Mutating a nanobody against a Flavobacteriaceae acetyltransferase

The target, an acetyltransferase or possibly one domain of it: MNTNPTPIIKKISARETHAVRHPVLRAGKPLNSCVFEGDDYENTFHLGLYVNQKLAAVASFLKNNHPLIPEKHQYQLRGMAVLHEFQKKGLGKEILNHAETILKQKNTDVIWCNTREGAVNFYRNCNFNIIGEPFVIKDIGLHFIMSKYLKV

The starting binder, a 121-residue nanobody: QVQLVESGGGLVQAGGSLRLSCAASGFEHKLSRMAWYRQAPGKEREWVAAIYAFNLMKRYADSVKGRFTISRDNAKNTVYLQMNSLKPEDTAVYYCNVIVYPRGPKYGDYWGQGTQVTVSA

Co-folded model of the target and the binder:
Amino acid sequence: MNTNPTPIIKKISARETHAVRHPVLRAGKPLNSCVFEGDDYENTFHLGLYVNQKLAAVASFLKNNHPLIPEKHQYQLRGMAVLHEFQKKGLGKEILNHAETILKQKNTDVIWCNTREGAVNFYRNCNFNIIGEPFVIKDIGLHFIMSKYLKV
Amino acid sequence: QVQLVESGGGLVQAGGSLRLSCAASGFEHKLSRMAWYRQAPGKEREWVAAIYAFNLMKRYADSVKGRFTISRDNAKNTVYLQMNSLKPEDTAVYYCNVIVYPRGPKYGDYWGQGTQVTVSA
């Protein structure tokens, strides 16, 4: 049986990300909480990963510079999410690898994210590095700024 | 009160070396990132090198890779820039920059007064 021969990754709209953002990142909250600032900016793009025609994972990329990062051309990764039934199958890494190809073609120096403690090891396995002191957001927990340099 | 004081600039022949220092004082929180920038006459300020406190990762602009080394002395709260194989195009005012994240997403962005480096042909 071949249930997962090759996922398909393509650009999708901000609205299409809500099917994954909501159950994974905003469970139990109003659907409008899935609208992120910058989703519709000119240089923002969203990726969806499909398995057997089902949207399984999403990630969003905004042209935005972080104060800790001195390189000029940066993209912020936001809204990385994989549906629970598809987790721990390497799909998050696949969507990131696809995004990096796109970002290298845009001459991007650095990709960065603000992530919760539970995702730090995932990003380390994708060759991101922590670049600042961890910080606590009240009622949410410990957060980290992580970055990956795309030019060698 | 917060201060960044650069030193070590001067006049040097092409191919020579200089070591810049930046002493940081008055900070109540750990320095998150320390960096060097430079500004040549008539040009925009450009980034040269950075060092991150958390993991001691070092980053360099392409124009200085292999010639410049950034380092820090945590005990003295001082960052250094060792500049080797200097070229006339390295002539600039060099500025120390520090980013501090005391708690949460707010940050402080601090600059020194600059130190002149002049590289003669």

The site consists mainly of two target loops, P67 to E71 and N129 to P134, along with H66 and Y149 on strands. Numbering runs sequentially along each chain, without an antibody scheme, and every mutation is in the binder. All structures and outcomes here are computed predictions, not lab measurements.

Binding to the target under Y52W+R59V is predicted to be severely impaired relative to the start, our initial running best. In CDR2, Y52 hydrogen-bonds to the backbone of target L68 and packs against L68 and I131, while R59 forms a salt bridge with target E71 and rests on Y149. Tryptophan lacks the hydroxyl and valine the charge. The variant has no reliable docking, and either mutation could be responsible.

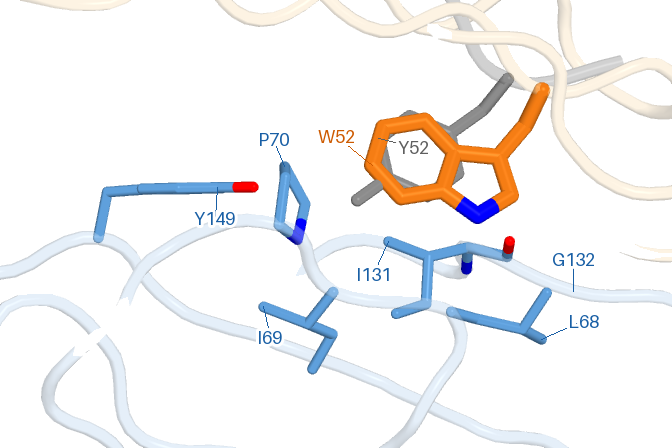
Y52W near target L68, I131 and Y149, with the old side chain gray, the new one orange and target residues blue. Dashes in these pictures mark polar contacts in a single prediction; some don't hold up in repeat predictions, and the text doesn't count them.

The R33S+G104D variant's predicted affinity sinks far below the running best. R33, in CDR1, hydrogen-bonds to the backbone of target P67 and L68, whereas G104, in CDR3, only grazes target F135. Serine may be too short to replace arginine, but with two changes and no trustworthy pose, the cause stays open.

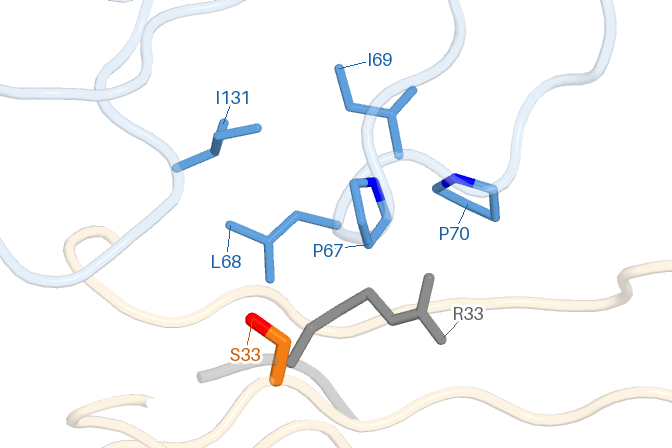
R33S laid onto the earlier pose, near target P67, L68 and P70.

Note on R33Y+Y52R: predicted binding goes down sharply. The swap keeps an arginine and a tyrosine but replaces two residues that hydrogen-bond to target L68, and no convincing complex forms. Placement seems to matter more than composition.

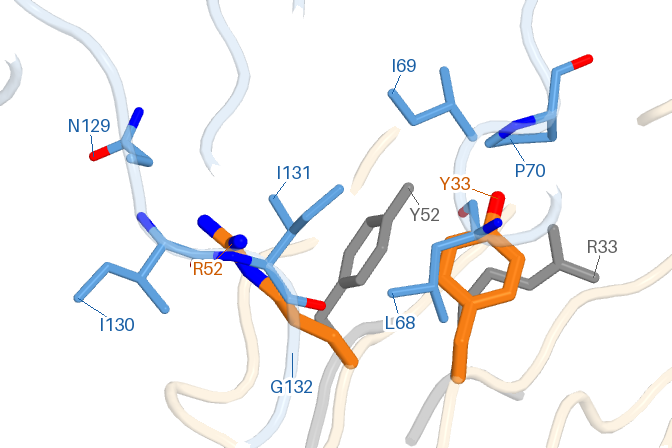
R33Y+Y52R laid onto the earlier pose, near target L68, P70 and I131.

The R59W variant is a drop, predicted to bind far worse. It has no dependable pose, so this substitution alone is enough to unsettle the model. Tryptophan could in principle stack on target Y149, but it cannot pair with E71, which suggests the salt bridge is important.

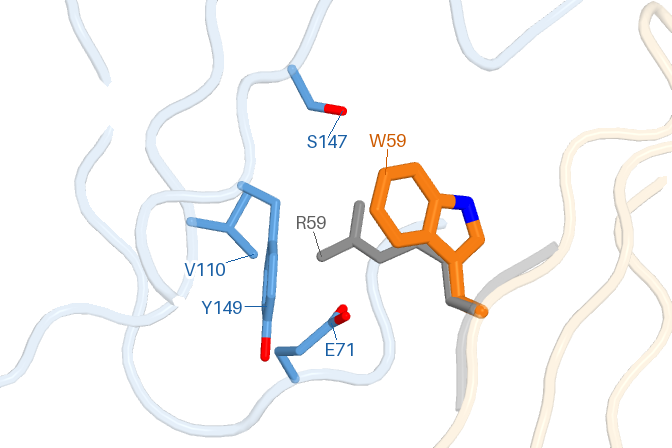
R59W laid onto the earlier pose, near target E71 and Y149.

Binding under F54Y+P105G is predicted to improve, making this the running best. Y54, in CDR2, covers the same target residues as phenylalanine did: I130, G132, E133 and P134. Position 105 makes no lasting contact either way, yet CDR3 rearranges around it. Binder Y101 leaves target H66 and L68 for E133, and binder Y107 takes over both. Glycine's flexibility may allow this, though neither mutation is tested alone.

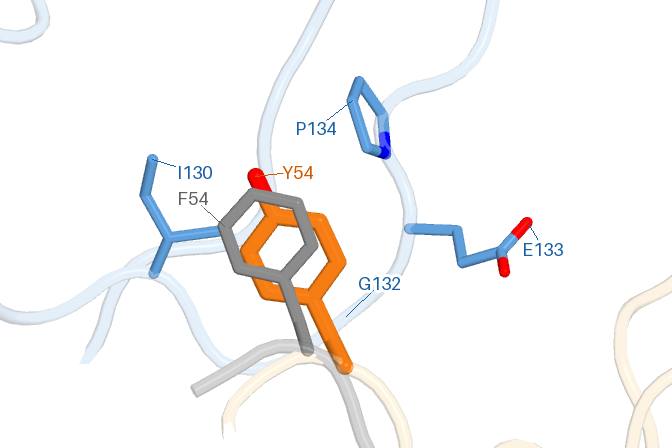
F54Y beside target I130, G132, E133 and P134.

The R59H+I99M variant's modelled affinity falls well below the running best. Histidine is shorter than arginine and mostly neutral, a poor partner for target E71. Methionine replaces a branched CDR3 side chain that packs against target L68. The docking becomes uncertain, in line with the other R59 replacements, although I99M may contribute.

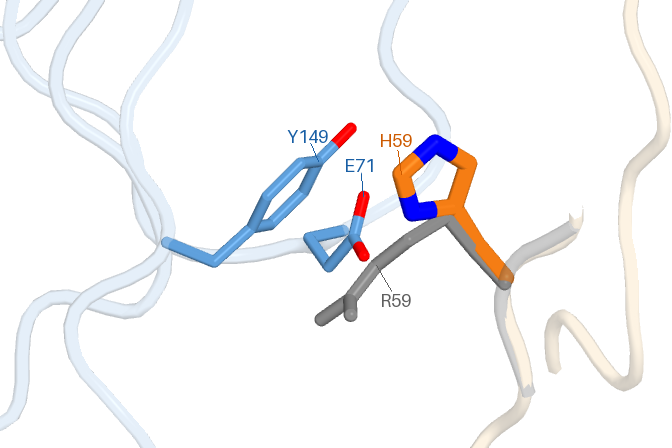
R59H laid onto the earlier pose, near target E71 and Y149.

Note on S32A: predicted binding goes up, and the mutation joins the running best. Serine and alanine alike only brush target L68 from CDR1, so direct contact does not explain the gain. Elsewhere, binder Y54 trades target P134 for I131, Y101 gains a hydrogen bond to the E133 backbone, and binder K65 loses one to the backbone of target V152. Removing the hydroxyl may let the binder's loops settle differently.

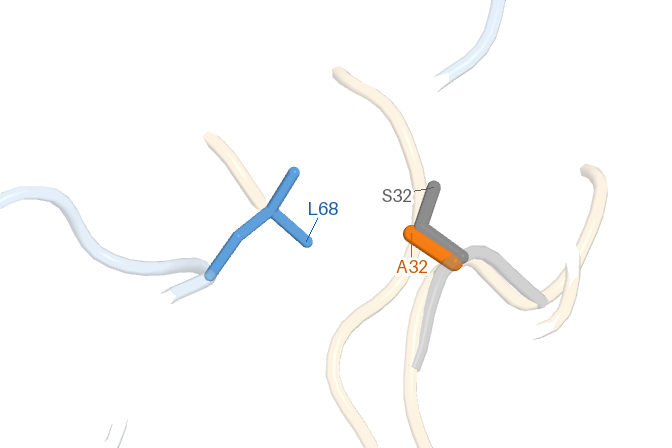
S32A beside target L68.

The L56G+M57I variant offers no predicted gain or loss, and is not carried forward. CDR2 position 56 has no consistent target contact as leucine or glycine. M57, which in the running best lies against target Y149, gives way to an isoleucine against N129, apparently an even trade.

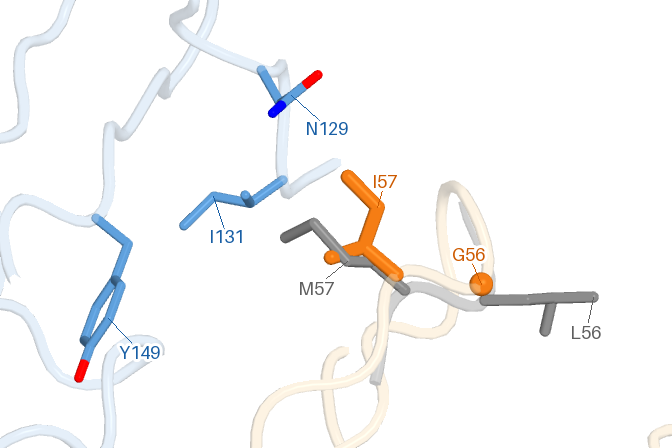
L56G+M57I near target N129, I131 and Y149.

Binding under M57I alone is predicted to be preserved, and the running best stands. The contact again moves from target Y149 to N129. Either medium-sized hydrophobic residue seems to serve here, and comparison with the previous design suggests that L56 adds little.

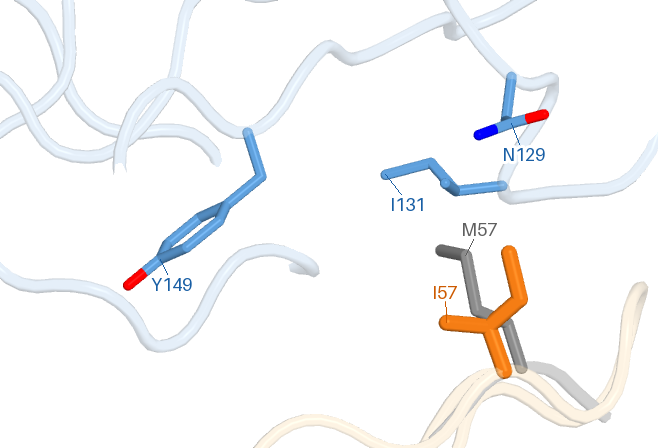
M57I near target N129, I131 and Y149.

The R33I variant's computed affinity lands far below the running best. Isoleucine still packs against target L68, but loses arginine's hydrogen bond to that backbone and its contact with P70. On the other target loop, binder Y54 and N55 both let go of I130. New contacts from binder E44 to target K72 and binder A50 to P70 do not compensate. Hydrophobic packing alone appears insufficient at 33, where arginine also supplies a long-reaching hydrogen-bond donor.

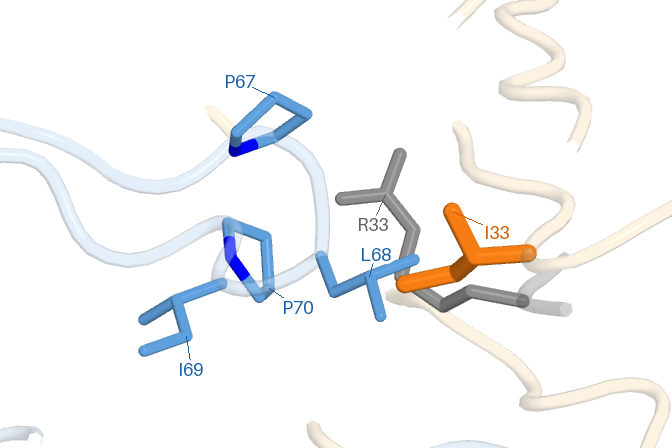
R33I beside target P67, L68, I69 and P70.

Note on Y54I+P102L: predicted binding stays put, and neither mutation is kept. Isoleucine holds on to target I131, G132 and E133 but misses I130, and binder R33 slips off P70. CDR3 position 102 stays clear of the target. Unless P102L masks a loss, position 54 does not need an aromatic ring.

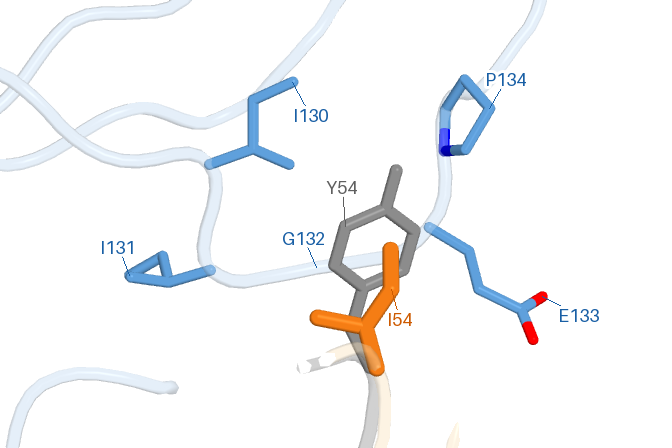
Y54I against target residues I130 to P134.

The Y54A variant is one to drop, with weaker predicted binding. Alanine reaches only target G132, giving up I130, I131 and E133, and R33 again loses P70. Binder M57 picks up I131 and E44 pairs with K72, without making up the difference. Together with the isoleucine result, this suggests that 54 needs enough bulk to cover the loop.

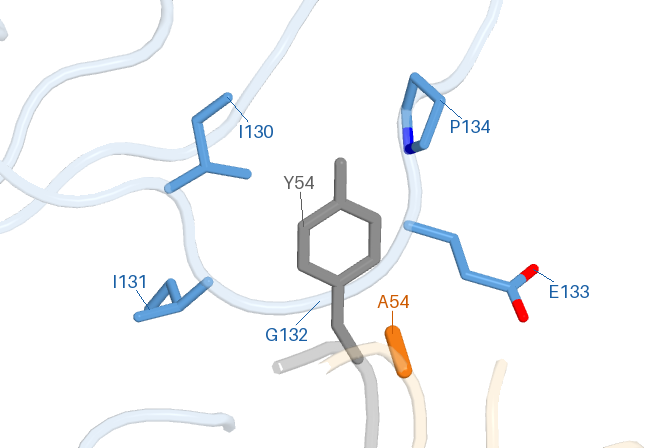
Y54A against target residues I130 to P134.

Binding under K30P+Y101S is predicted to be impaired. In the running best, both positions hold target E133: K30, in CDR1, through a salt bridge, and Y101 through packing and a backbone hydrogen bond. Neither proline nor serine keeps a stable contact. Y54 also loses I131, while R33 regains a hydrogen bond to the P67 backbone. Releasing E133 is the likely cost, though the two mutations' shares are unknown.

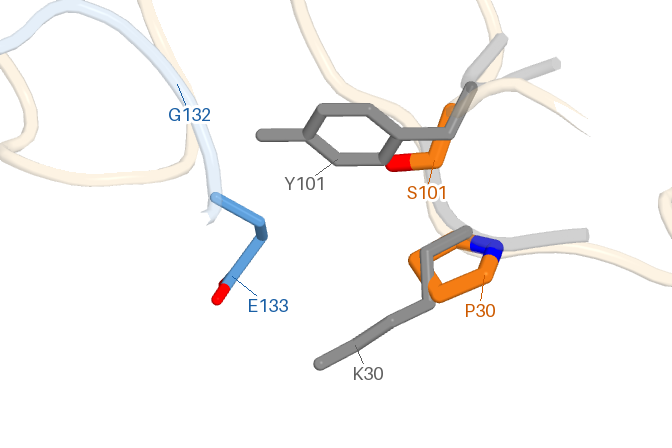
K30P+Y101S near target G132 and E133.

The K30L+Y101R variant's expected affinity sinks far below the running best. Leucine touches target E133 but cannot pair with its charge. Arginine could, yet it lies against target F135 instead, so both the salt bridge and the backbone hydrogen bond disappear. R33 loses P70, and Y54 shifts from I131 to P134 as M57 picks up I131. The contacts do not make clear why this costs more than the previous pair.

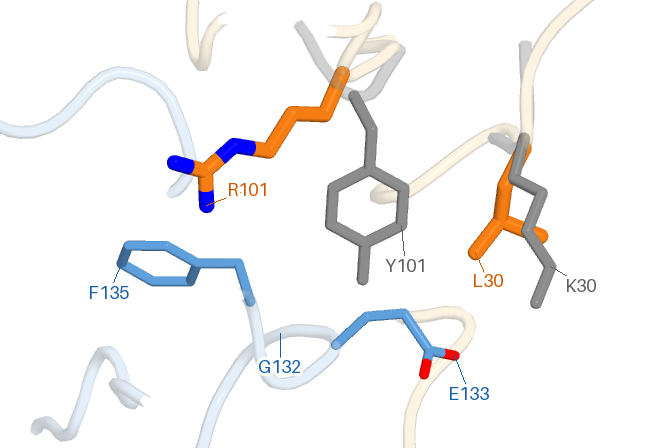
K30L+Y101R near target G132, E133 and F135.

Note on A53V: predicted binding holds level, so alanine stays. Although it sits between two interface tyrosines in CDR2, position 53 makes no sustained target contact with either side chain, which probably explains the tolerance.

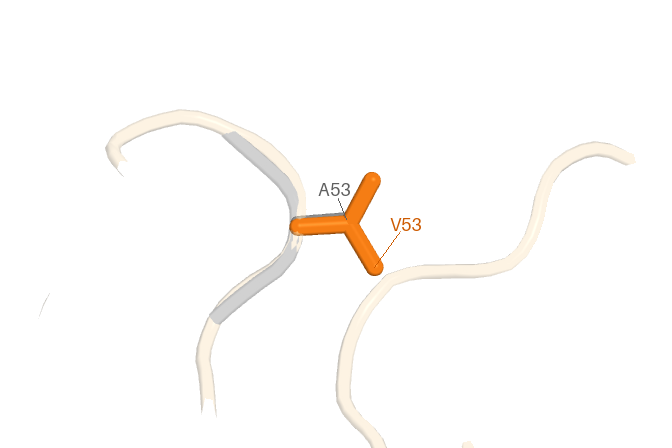
A53V, with no target residue close enough to be drawn.

The M57W+R59F variant is a drop, with much poorer predicted binding. Two aromatics replace side chains that lie against target Y149, and the model finds no credible docking. Tryptophan might crowd the site, but loss of the charge facing E71 is what every R59 replacement shares.

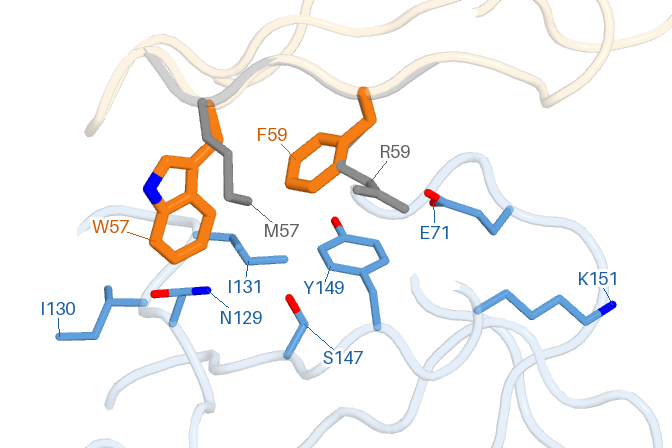
M57W+R59F laid onto the earlier pose, near target E71, N129, I131 and Y149.

The overall best design is S32A+F54Y+P105G, which has a confidently modelled interface and is predicted to bind far better than the start: QVQLVESGGGLVQAGGSLRLSCAASGFEHKLARMAWYRQAPGKEREWVAAIYAYNLMKRYADSVKGRFTISRDNAKNTVYLQMNSLKPEDTAVYYCNVIVYPRGGKYGDYWGQGTQVTVSA

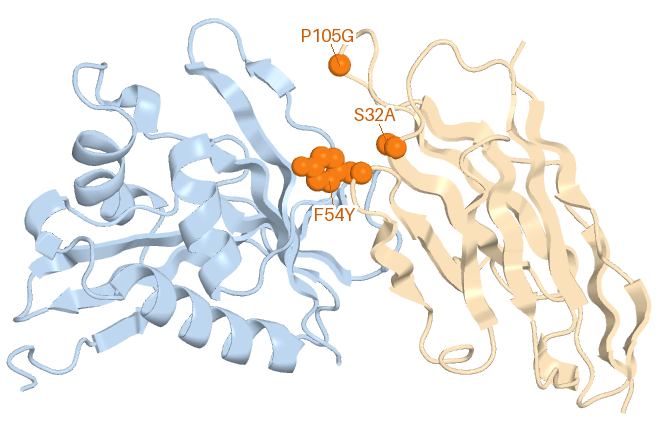
The final complex, with the target pale blue, the binder pale orange and side chains that differ from the start as orange spheres.

For this target, the predictions favor a binder that holds both loops with well-placed polar contacts backed by packing. The clearest preferences are arginine at 33, hydrogen-bonding to the backbone of target L68, and arginine at 59, pairing with E71. On the other loop, they favor a bulky residue at 54, with K30 and Y101 together holding target E133. Y52, which touches both loops and hydrogen-bonds to target Y149 in the final model, also looks worth keeping, though it is only ever changed in combination.

Binder W47 on target P70 and E71, N55 on the I130 backbone, I99 on L68, and Y107 on H66 to L68 complete the interface, without individual tests. Alanine at 32 is favored, as is glycine at 105 in the company of Y54, while 53, 56, 57 and 102 appear to tolerate some change. The predictions argue against replacing either arginine with a neutral side chain, shrinking 54 to alanine, or giving up the polar contacts to E133.